# A small binder on the loops of a thioredoxin family protein

The surface covered by this binder is made almost entirely of loops. It belongs to a thioredoxin family protein from Microbacteriaceae, and it offers leucine and alanine side chains, stretches of accessible backbone and several acidic groups. The binder is a 70-residue miniprotein that meets it mainly with strands and loops.

Target sequence: MRVEIRHTADCPNWEQAGRMVRQALIATGHPDVEIGSREIRTPQDAENFPYAGSPTLVLDGVDIFPGAERIVDLACRLYATPNGLAGLPTLDQLTNAIAARRRVDRG

Starting binder: QSALYRRILAKYKAPDVTPQVVEDPNGRYQAAFIPKDGSPAVDTIPIDKEIAERIVKEFSGAKLIKLKPQ

Predicted structure:
């Protein structure tokens, strides 16, 4: 089990994304899970990896928040939250999404 | 371009989305199609500033939001 943060160099949110993913992994009982990053530098990079803007959070090769159309521009990703549009999901949204993925994997 | 603008307006008219124009902290603009059902995944179309300004001027349901870094 591994999380990858796909981000642009100028993304203001990707380091906070890493901290939130760690918190969500701890809250879901996965404190040891590796968190890596991948810099998306070109539109060709965006085409080669699951990516819907920066940051895109991927668990075992699959977007944690599926359903957003892929983009090739080096723009921020947008999330709909209870508090409005944001550049990151809430911790509750991330925790719930990780928990839901693990329930499906277990059967 | 006028084909892109018309595509965005057509998508904004769908009953299941809330229209929004967004400027990110790096000054890039996107047309956002916010799900009304509370789903966190948001479709966007990257746009330039000219198209962003035209949408805000000409489509009364869309407003410009400036995102803050988190």
């Amino acid at each position: 089990m591994r999380v990858e943060i796909r981000h642009t160099a100028d993304c203001p949110n990707w380091e906070q994304a890493g901290r939130m993913v760690r918190q969500a992994l701890i809250a879901t009982g996965h404190p040891d899970v590796e968190i890596g990053s991948r810099e998306i530098r070109t539109p060709q990079d965006a085409e080669n990896f699951p990516y819907a803007g920066s940051p895109t959070l991927v668990l075992d090769g699959v977007d944690i928040f599926p359903g957003a159309e892929r983009i090739v521009d080096l723009a921020c990703r947008l999330y709909a939250t209870p508090n409005g549009l944001a550049g990151l999901p809430t911790l509750d949204q991330l925790t719930n999404a990780i928990a839901a993925r693990r329930r499906v994997d277990r059967g | 371009q006028s084909a892109l603008y018309r595509r965005i307006l057509a998508k904004y008219k769908a009953p299941d989305v809330t229209p929004q124009v967004v400027e990110d902290p790096n000054g890039r603009y996107q047309a956002a199609f916010i799900p009304k059902d509370g789903s966190p995944a948001v479709d966007t179309i990257p746009i330039d500033k000219e198209i962003a300004e035209r949408i805000v001027k000409e489509f009364s349901g869309a407003k410009l939001i400036k995102l803050k870094p988190q």

All structures and binding effects described here are computed, not measured. Each round mutates the baseline, meaning the best binder so far, and is compared with it. Mutations carry forward only when the predicted effect is positive.

## The edge at target Asp10 and Pro12

Round 1 makes N26K, and the predicted effect is negative. In a binder loop, Asn26 hydrogen-bonds to both the side chain and the backbone of target Asp10. Lysine still rests against that aspartate but makes neither bond, and the salt bridge from binder Arg28 to it also disappears. A short, well-placed amide seems to serve better here than a flexible opposite charge.

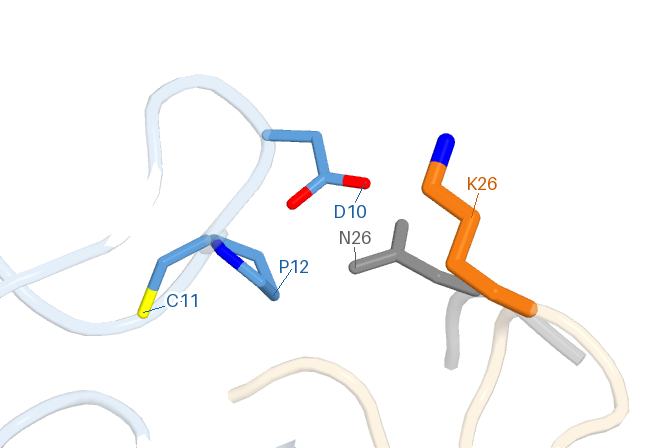
N26K near target Asp10, Cys11 and Pro12, with the old side chain in gray, the new one in orange and target residues in blue. Only one of the repeated predictions is pictured each time, with dashes for its possible hydrogen bonds; the description keeps to bonds found in a majority of the models.

Round 2 combines D24Y, P69Q and Q70V, with a negative predicted effect. On the binder's first strand, Tyr24 keeps the contact with target Cys76 but loses the aspartate's hydrogen bond to its backbone. At the binder's tail, Gln69 only grazes target Pro12, where proline packed, and Val70 gives up hydrogen bonds to target Asn13, Gly87 and Leu88. Any of these losses could be responsible.

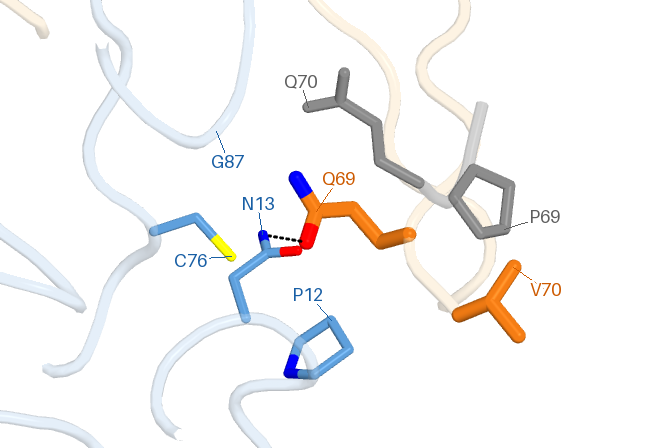
Q70V and P69Q near target Pro12, Asn13, Cys76 and Gly87, with the old binder laid onto the new pose.

## The patch around target Leu78, Ala80 and Leu85

The predicted effect of round 3, which brings Q30P, S39A and P40G, is negative. Proline on the binder's second strand reaches target Leu78 but cannot reproduce the glutamine's hydrogen bond to the target Cys76 backbone. Binder position 39 stays marginal. Gly40 preserves the loop's backbone bond with target Ala80, yet lacks the ring that lay against target Phe65. The individual costs cannot be separated.

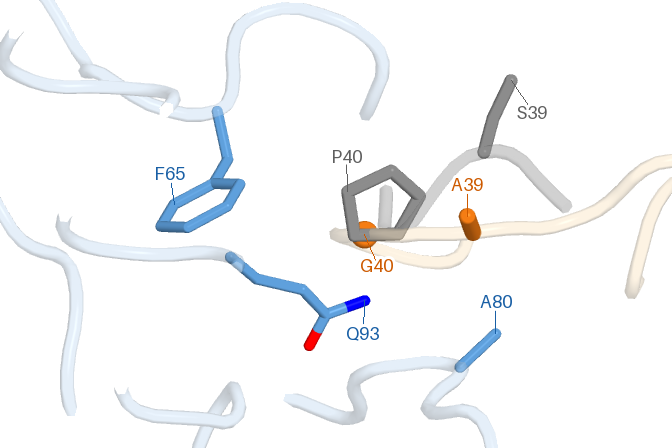
P40G and S39A near target Phe65, Ala80 and Gln93.

Round 4 tests Q20E, and the predicted effect is neutral. Gln20, on the binder's first strand, leans on target Leu85, whereas glutamate finds no lasting partner. That contact appears dispensable, and the baseline keeps its glutamine.

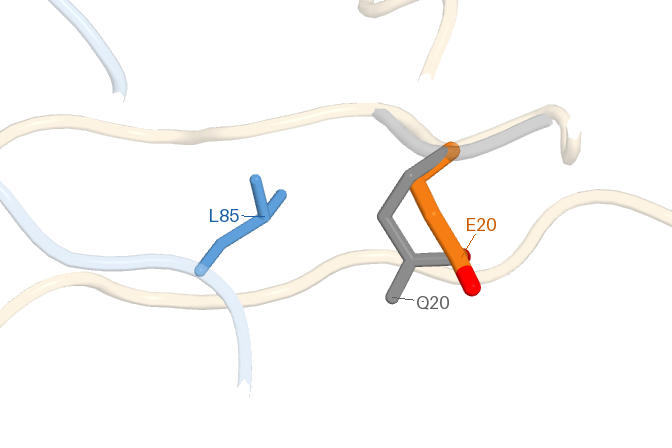
Q20E near target Leu85.

For V42T in round 5, the predicted effect is negative. Binder Val42 sits in a loop against target Leu78, Tyr79, Ala80 and Leu85. Threonine is nearly the same shape, with a hydroxyl in place of a methyl. It gains a hydrogen bond to the target Ala80 backbone but loses the packing, which suggests that nonpolar contact is worth more at this spot.

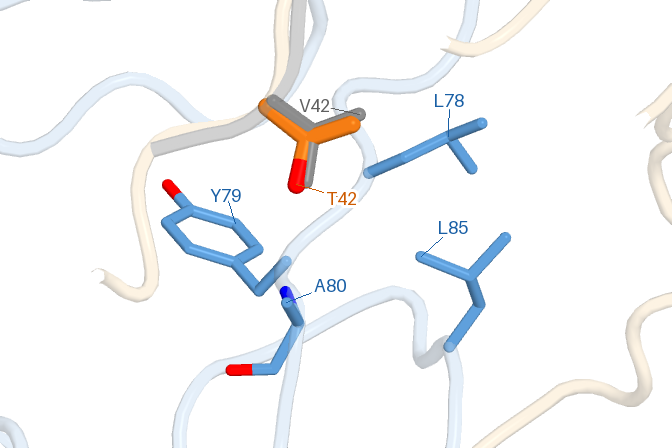
V42T among target Leu78, Tyr79, Ala80 and Leu85.

Round 6 introduces P40K, whose predicted effect is negative. Binder Pro40 lies against target Phe65 and shares a backbone hydrogen bond with target Ala80. Lysine holds neither contact, and nearby binder Val42 slips off target Tyr79. Proline probably both supplies a nonpolar surface and restrains the loop in a useful shape.

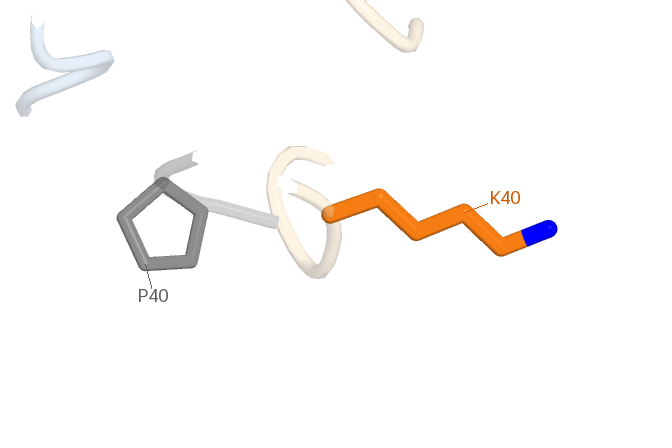
P40K, with the old binder laid onto the new pose and no target residue close enough to be drawn.

Together, R28M, S39N and V42L have a neutral predicted effect in round 7, so none is retained. Met28, on the binder's second strand, still touches target Ala75 but drops the arginine's salt bridge to target Asp10 and its bond to the target Leu74 backbone. Binder Asn39 remains peripheral. Binder Leu42 keeps the valine's packing except on target Leu85. Unless gains and losses cancel, position 42 tolerates a larger hydrocarbon and the salt bridge is not essential.

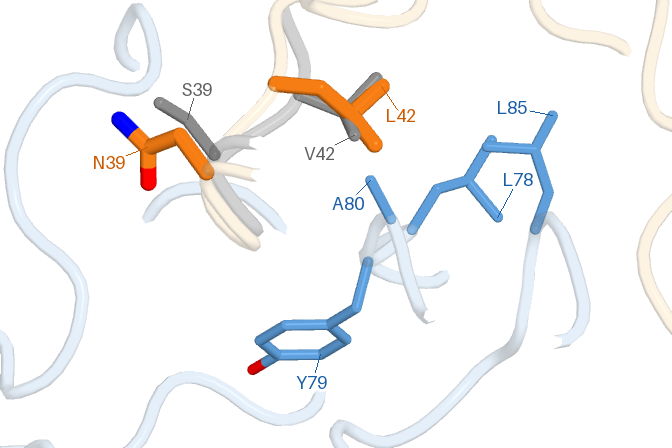
V42L and S39N near target Leu78, Tyr79, Ala80 and Leu85.

In round 8, L67N gives a negative predicted effect. From the binder's fourth strand, Leu67 covers target Leu78, Leu85 and Ala86, while asparagine reaches only Leu78. Binder Gln20 and Val42 also lose touch with target Leu85. A small polar group seems to leave this hydrophobic patch poorly covered.

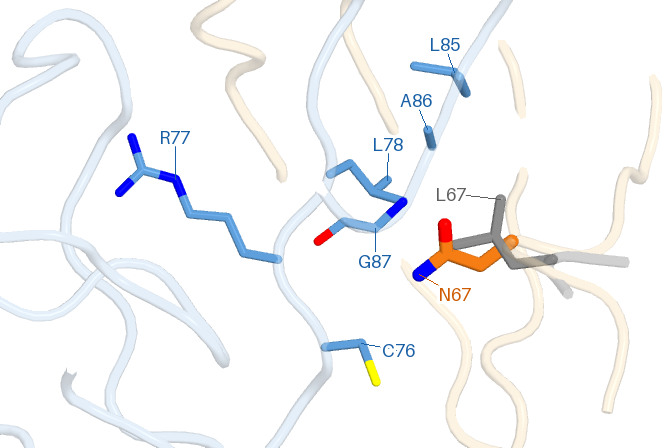
L67N near target Leu78, Leu85, Ala86 and Gly87.

## From target Glu69 around the rim to Leu74

Round 9 joins Q30L, A41Y and D43R, and the predicted effect is strongly negative. Binder Leu30 packs on target Ala75 and Leu78 but forfeits the hydrogen bond to target Cys76. Binder Ala41 fits against target Gly67 and Ala68, while the bulkier tyrosine lies on Phe65 and Pro66 instead. On the binder's third strand, Arg43 replaces a like-charge approach to target Glu69 with a salt bridge, but loses the aspartate's bond to that residue's backbone. The improved charge pairing does not rescue the combination.

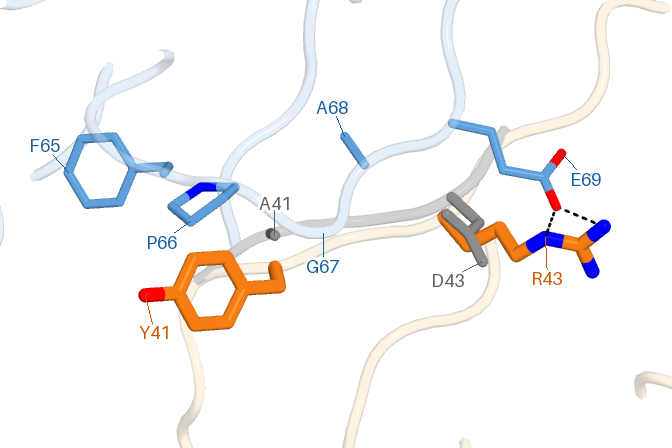
A41Y and D43R along target Phe65, Pro66, Gly67, Ala68 and Glu69.

With I34M, S39Q and Q70R in round 10, the predicted effect is negative. Binder Met34 packs on target Leu85 as isoleucine did, and binder Gln39 merely brushes target Ala80. Arg70 keeps the binder's backbone bond to target Asn13 but loses the hydrogen bonds to target Gly87 and Leu88, along with packing on the latter. The tail shows the clearest loss, though its role is not isolated.

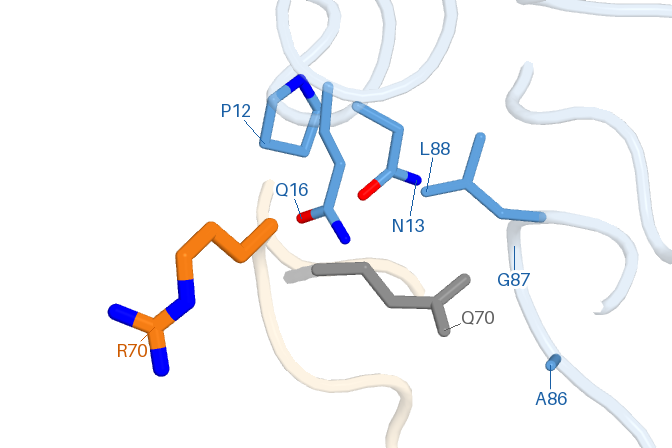
Q70R near target Asn13, Ala86, Gly87 and Leu88.

Round 11 tries L67Q, with a negative predicted effect. Glutamine is longer than asparagine, yet it only skims the target around Leu78 and Ala86 and misses Leu85, all of which the binder's leucine covers. Both amides fare poorly, which points to polarity as the likelier problem than length.

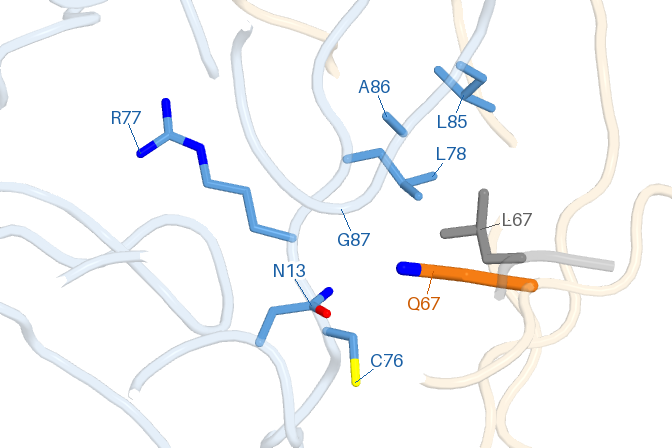
L67Q near target Arg77, Leu78, Leu85 and Ala86.

R28V follows in round 12. Its predicted effect is positive, and it enters the baseline. The binder gives up the salt bridge to target Asp10 and the bond to the target Leu74 backbone, and valine makes only faint contact with target Leu74 and Ala75. Meanwhile binder Pro25 and Asn26 settle onto target Cys76, although binder Leu67 loosens its hold. The gain may be indirect, with the neighboring loop seating better once the arginine is gone.

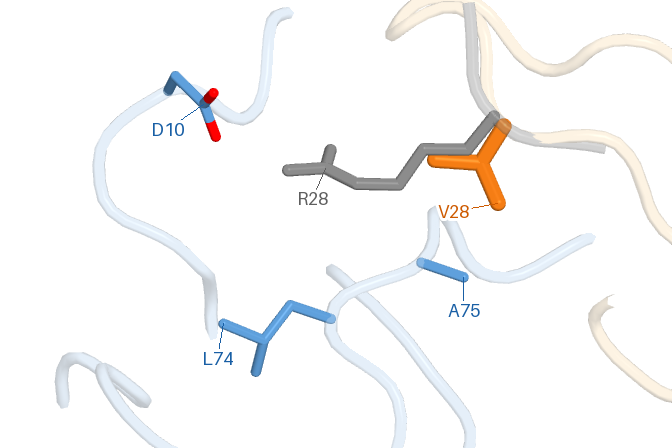
R28V near target Asp10, Leu74 and Ala75.

## The stretch from target Ile71 to Leu78

Round 13 applies Q30V, T44L and Q70M, for a strongly negative predicted effect. Leu44, on the binder's third strand, adds target Ile71 to the threonine's contact with target Leu78. However, binder Val30 cannot hydrogen-bond to target Cys76, and binder Asp24 loses that residue too. Binder Met70 trades the tail's hydrogen bonds for packing on target Leu78 and Gly87. The new nonpolar contacts apparently fail to repay the lost polar ones.

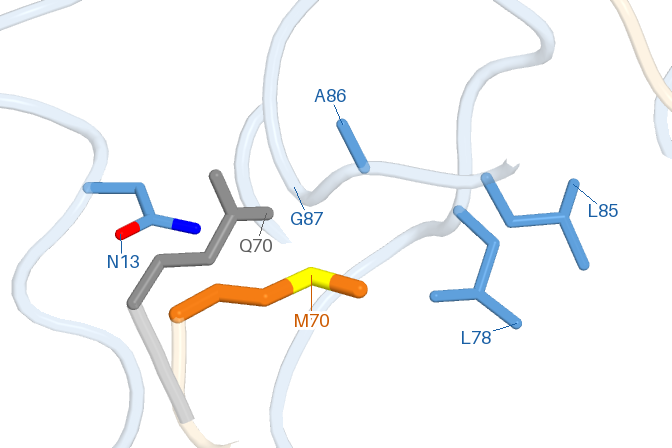
Q70M near target Asn13, Leu78 and Gly87, with the old binder laid onto the new pose.

The predicted effect of T44Q in round 14 is positive, and the baseline adopts it. Binder Thr44 simply packs on target Leu78. Glutamine keeps that contact, extends to target Ile71 and hydrogen-bonds to the backbone of target Cys76 and Leu78. Its reach and terminal amide, which can both donate and accept hydrogen bonds, probably suit this open stretch of main chain.

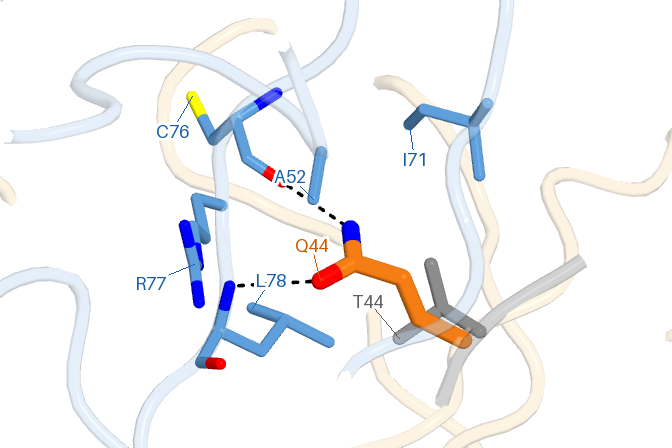
T44Q near target Ile71, Cys76, Arg77 and Leu78.

Round 15 makes P46Q, and here the predicted effect is negative. Further along the same binder strand, Pro46 rests on target Ile71 and Asp73. Glutamine retains only the Asp73 contact and adds no hydrogen bond. The cost may come from lost packing, lost rigidity or both.

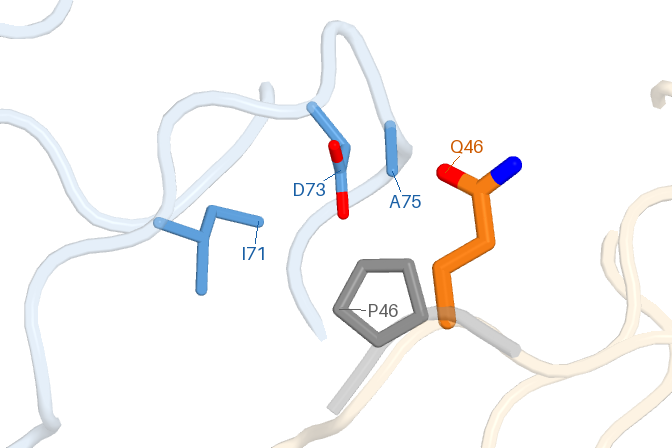
P46Q near target Ile71, Asp73 and Ala75.

In round 16, D43N, Q44T and K68E have a strongly negative predicted effect. Binder Asn43 keeps the bond to the target Glu69 backbone without the like charge, and binder position 68 has no stable target contact before or after. Restoring binder Thr44 removes the bonds to target Cys76 and Leu78. Given round 14, that reversal probably contributes, though the other mutations may add to it, and a salt bridge from binder Arg7 to target Glu69 also disappears.

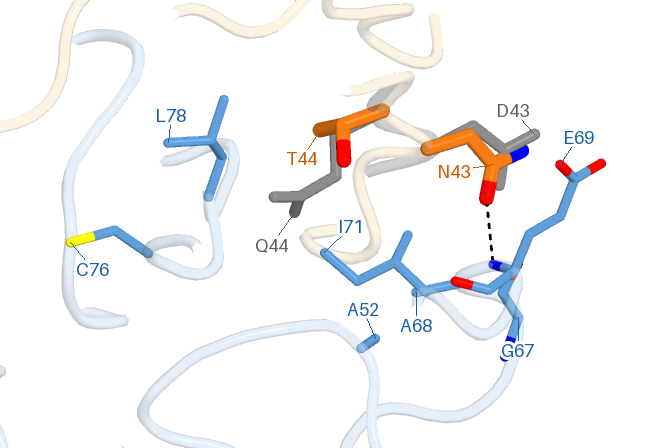
Q44T and D43N near target Glu69, Ile71, Cys76 and Leu78.

## The flanks at target Leu74 and Leu85

Round 17 introduces V28K, with a negative predicted effect. Where valine hardly meets the target, lysine hydrogen-bonds to the target Leu74 backbone, as arginine once did. Binder Asp24 loses its bond to target Cys76, however, and binder Pro25 lifts off that residue. Reaching for Leu74 may unsettle the adjacent binder loop.

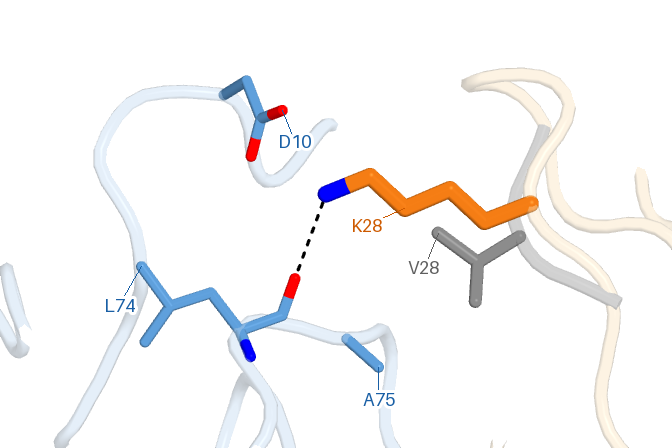
V28K near target Asp10, Leu74 and Ala75.

Round 18 combines V28K with V56L and L67I. The predicted effect is positive, and all three are carried forward. This time binder Lys28 has no persistent target contact, nor does position 56 in the binder's second helix, before or after. Binder Ile67 packs on target Leu85 and Ala86, whereas the baseline's leucine only grazes the patch. Since V28K alone is unfavorable, the gain presumably depends on one or both of its companions. Ile67 offers the visible explanation, but an internal effect of Leu56 cannot be excluded.

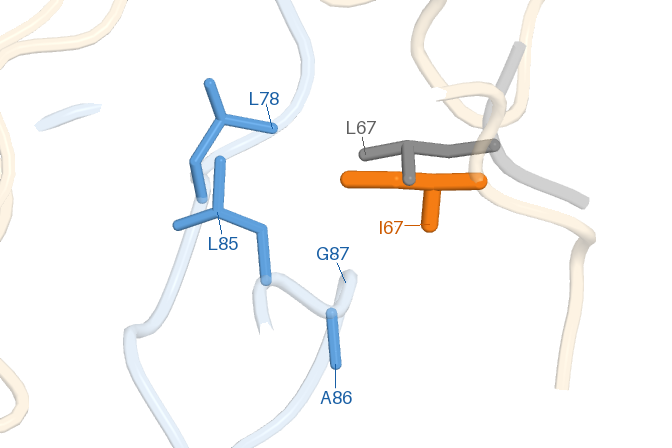
L67I near target Leu78, Leu85, Ala86 and Gly87.

For V22I in round 19, the predicted effect is strongly negative. Val22, on the binder's first strand, packs on target Leu78, and isoleucine also reaches target Leu85. Yet binder Pro25 loses target Pro12 and Cys76, and binder Asn26 leaves Cys76 as well. The extra methylene may act as a wedge, gaining local contact while displacing the loop beyond it.

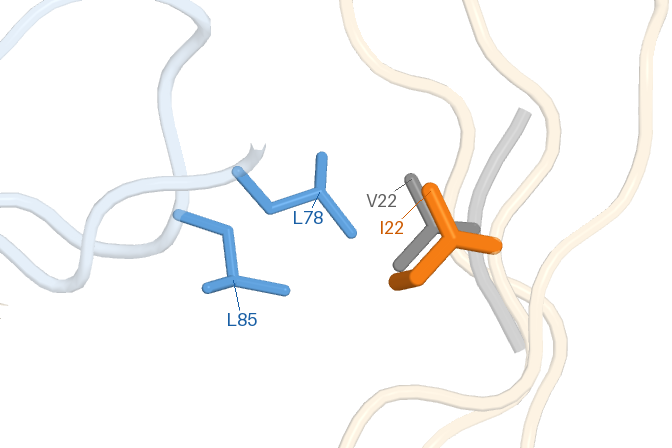
V22I near target Leu78 and Leu85.

## What this surface asks of a binder

The best design is the one from round 18, which differs from the start by R28K, T44Q, V56L and L67I. It is predicted to bind far better than the starting design, and its interface is modelled with confidence.

Final binder: QSALYRRILAKYKAPDVTPQVVEDPNGKYQAAFIPKDGSPAVDQIPIDKEIAERILKEFSGAKLIKIKPQ

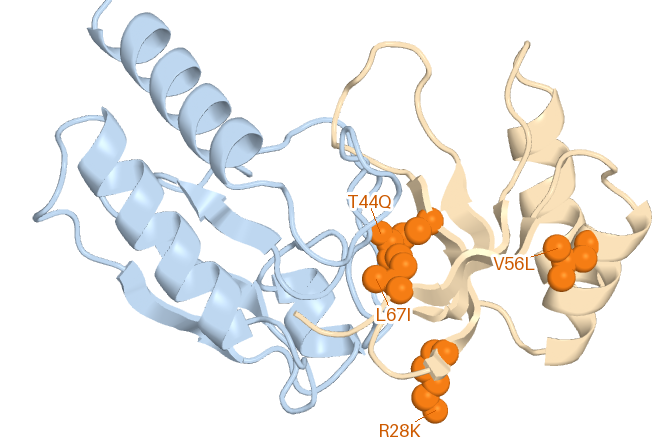
The whole final complex, with the target in pale blue, the binder in pale orange and the side chains that differ from the start as orange spheres.

The predictions favor closely fitted hydrocarbon over target Leu78, Ala80 and Leu85: valine at binder position 22, valine or perhaps leucine at 42, and isoleucine or leucine at 67. They also favor proline at binder positions 40 and 46, against target Phe65 and the Ile71–Asp73 stretch.

Around that packing, they favor amides that hydrogen-bond to the target backbone. The clearest cases are binder Gln44, facing target Cys76 and Leu78, and binder Asn26, facing target Asp10. Binder Gln30 and Gln70 fit the same pattern, though they are only ever replaced alongside other mutations. Binder position 28 seems to need no target contact, and the packing from position 20 appears optional.

The changes to avoid are polar side chains at binder positions 42 and 67, extra bulk at 22, and basic residues placed only to meet the target's acidic groups. In these models, a new contact is worth little if the surrounding contacts are lost in making it.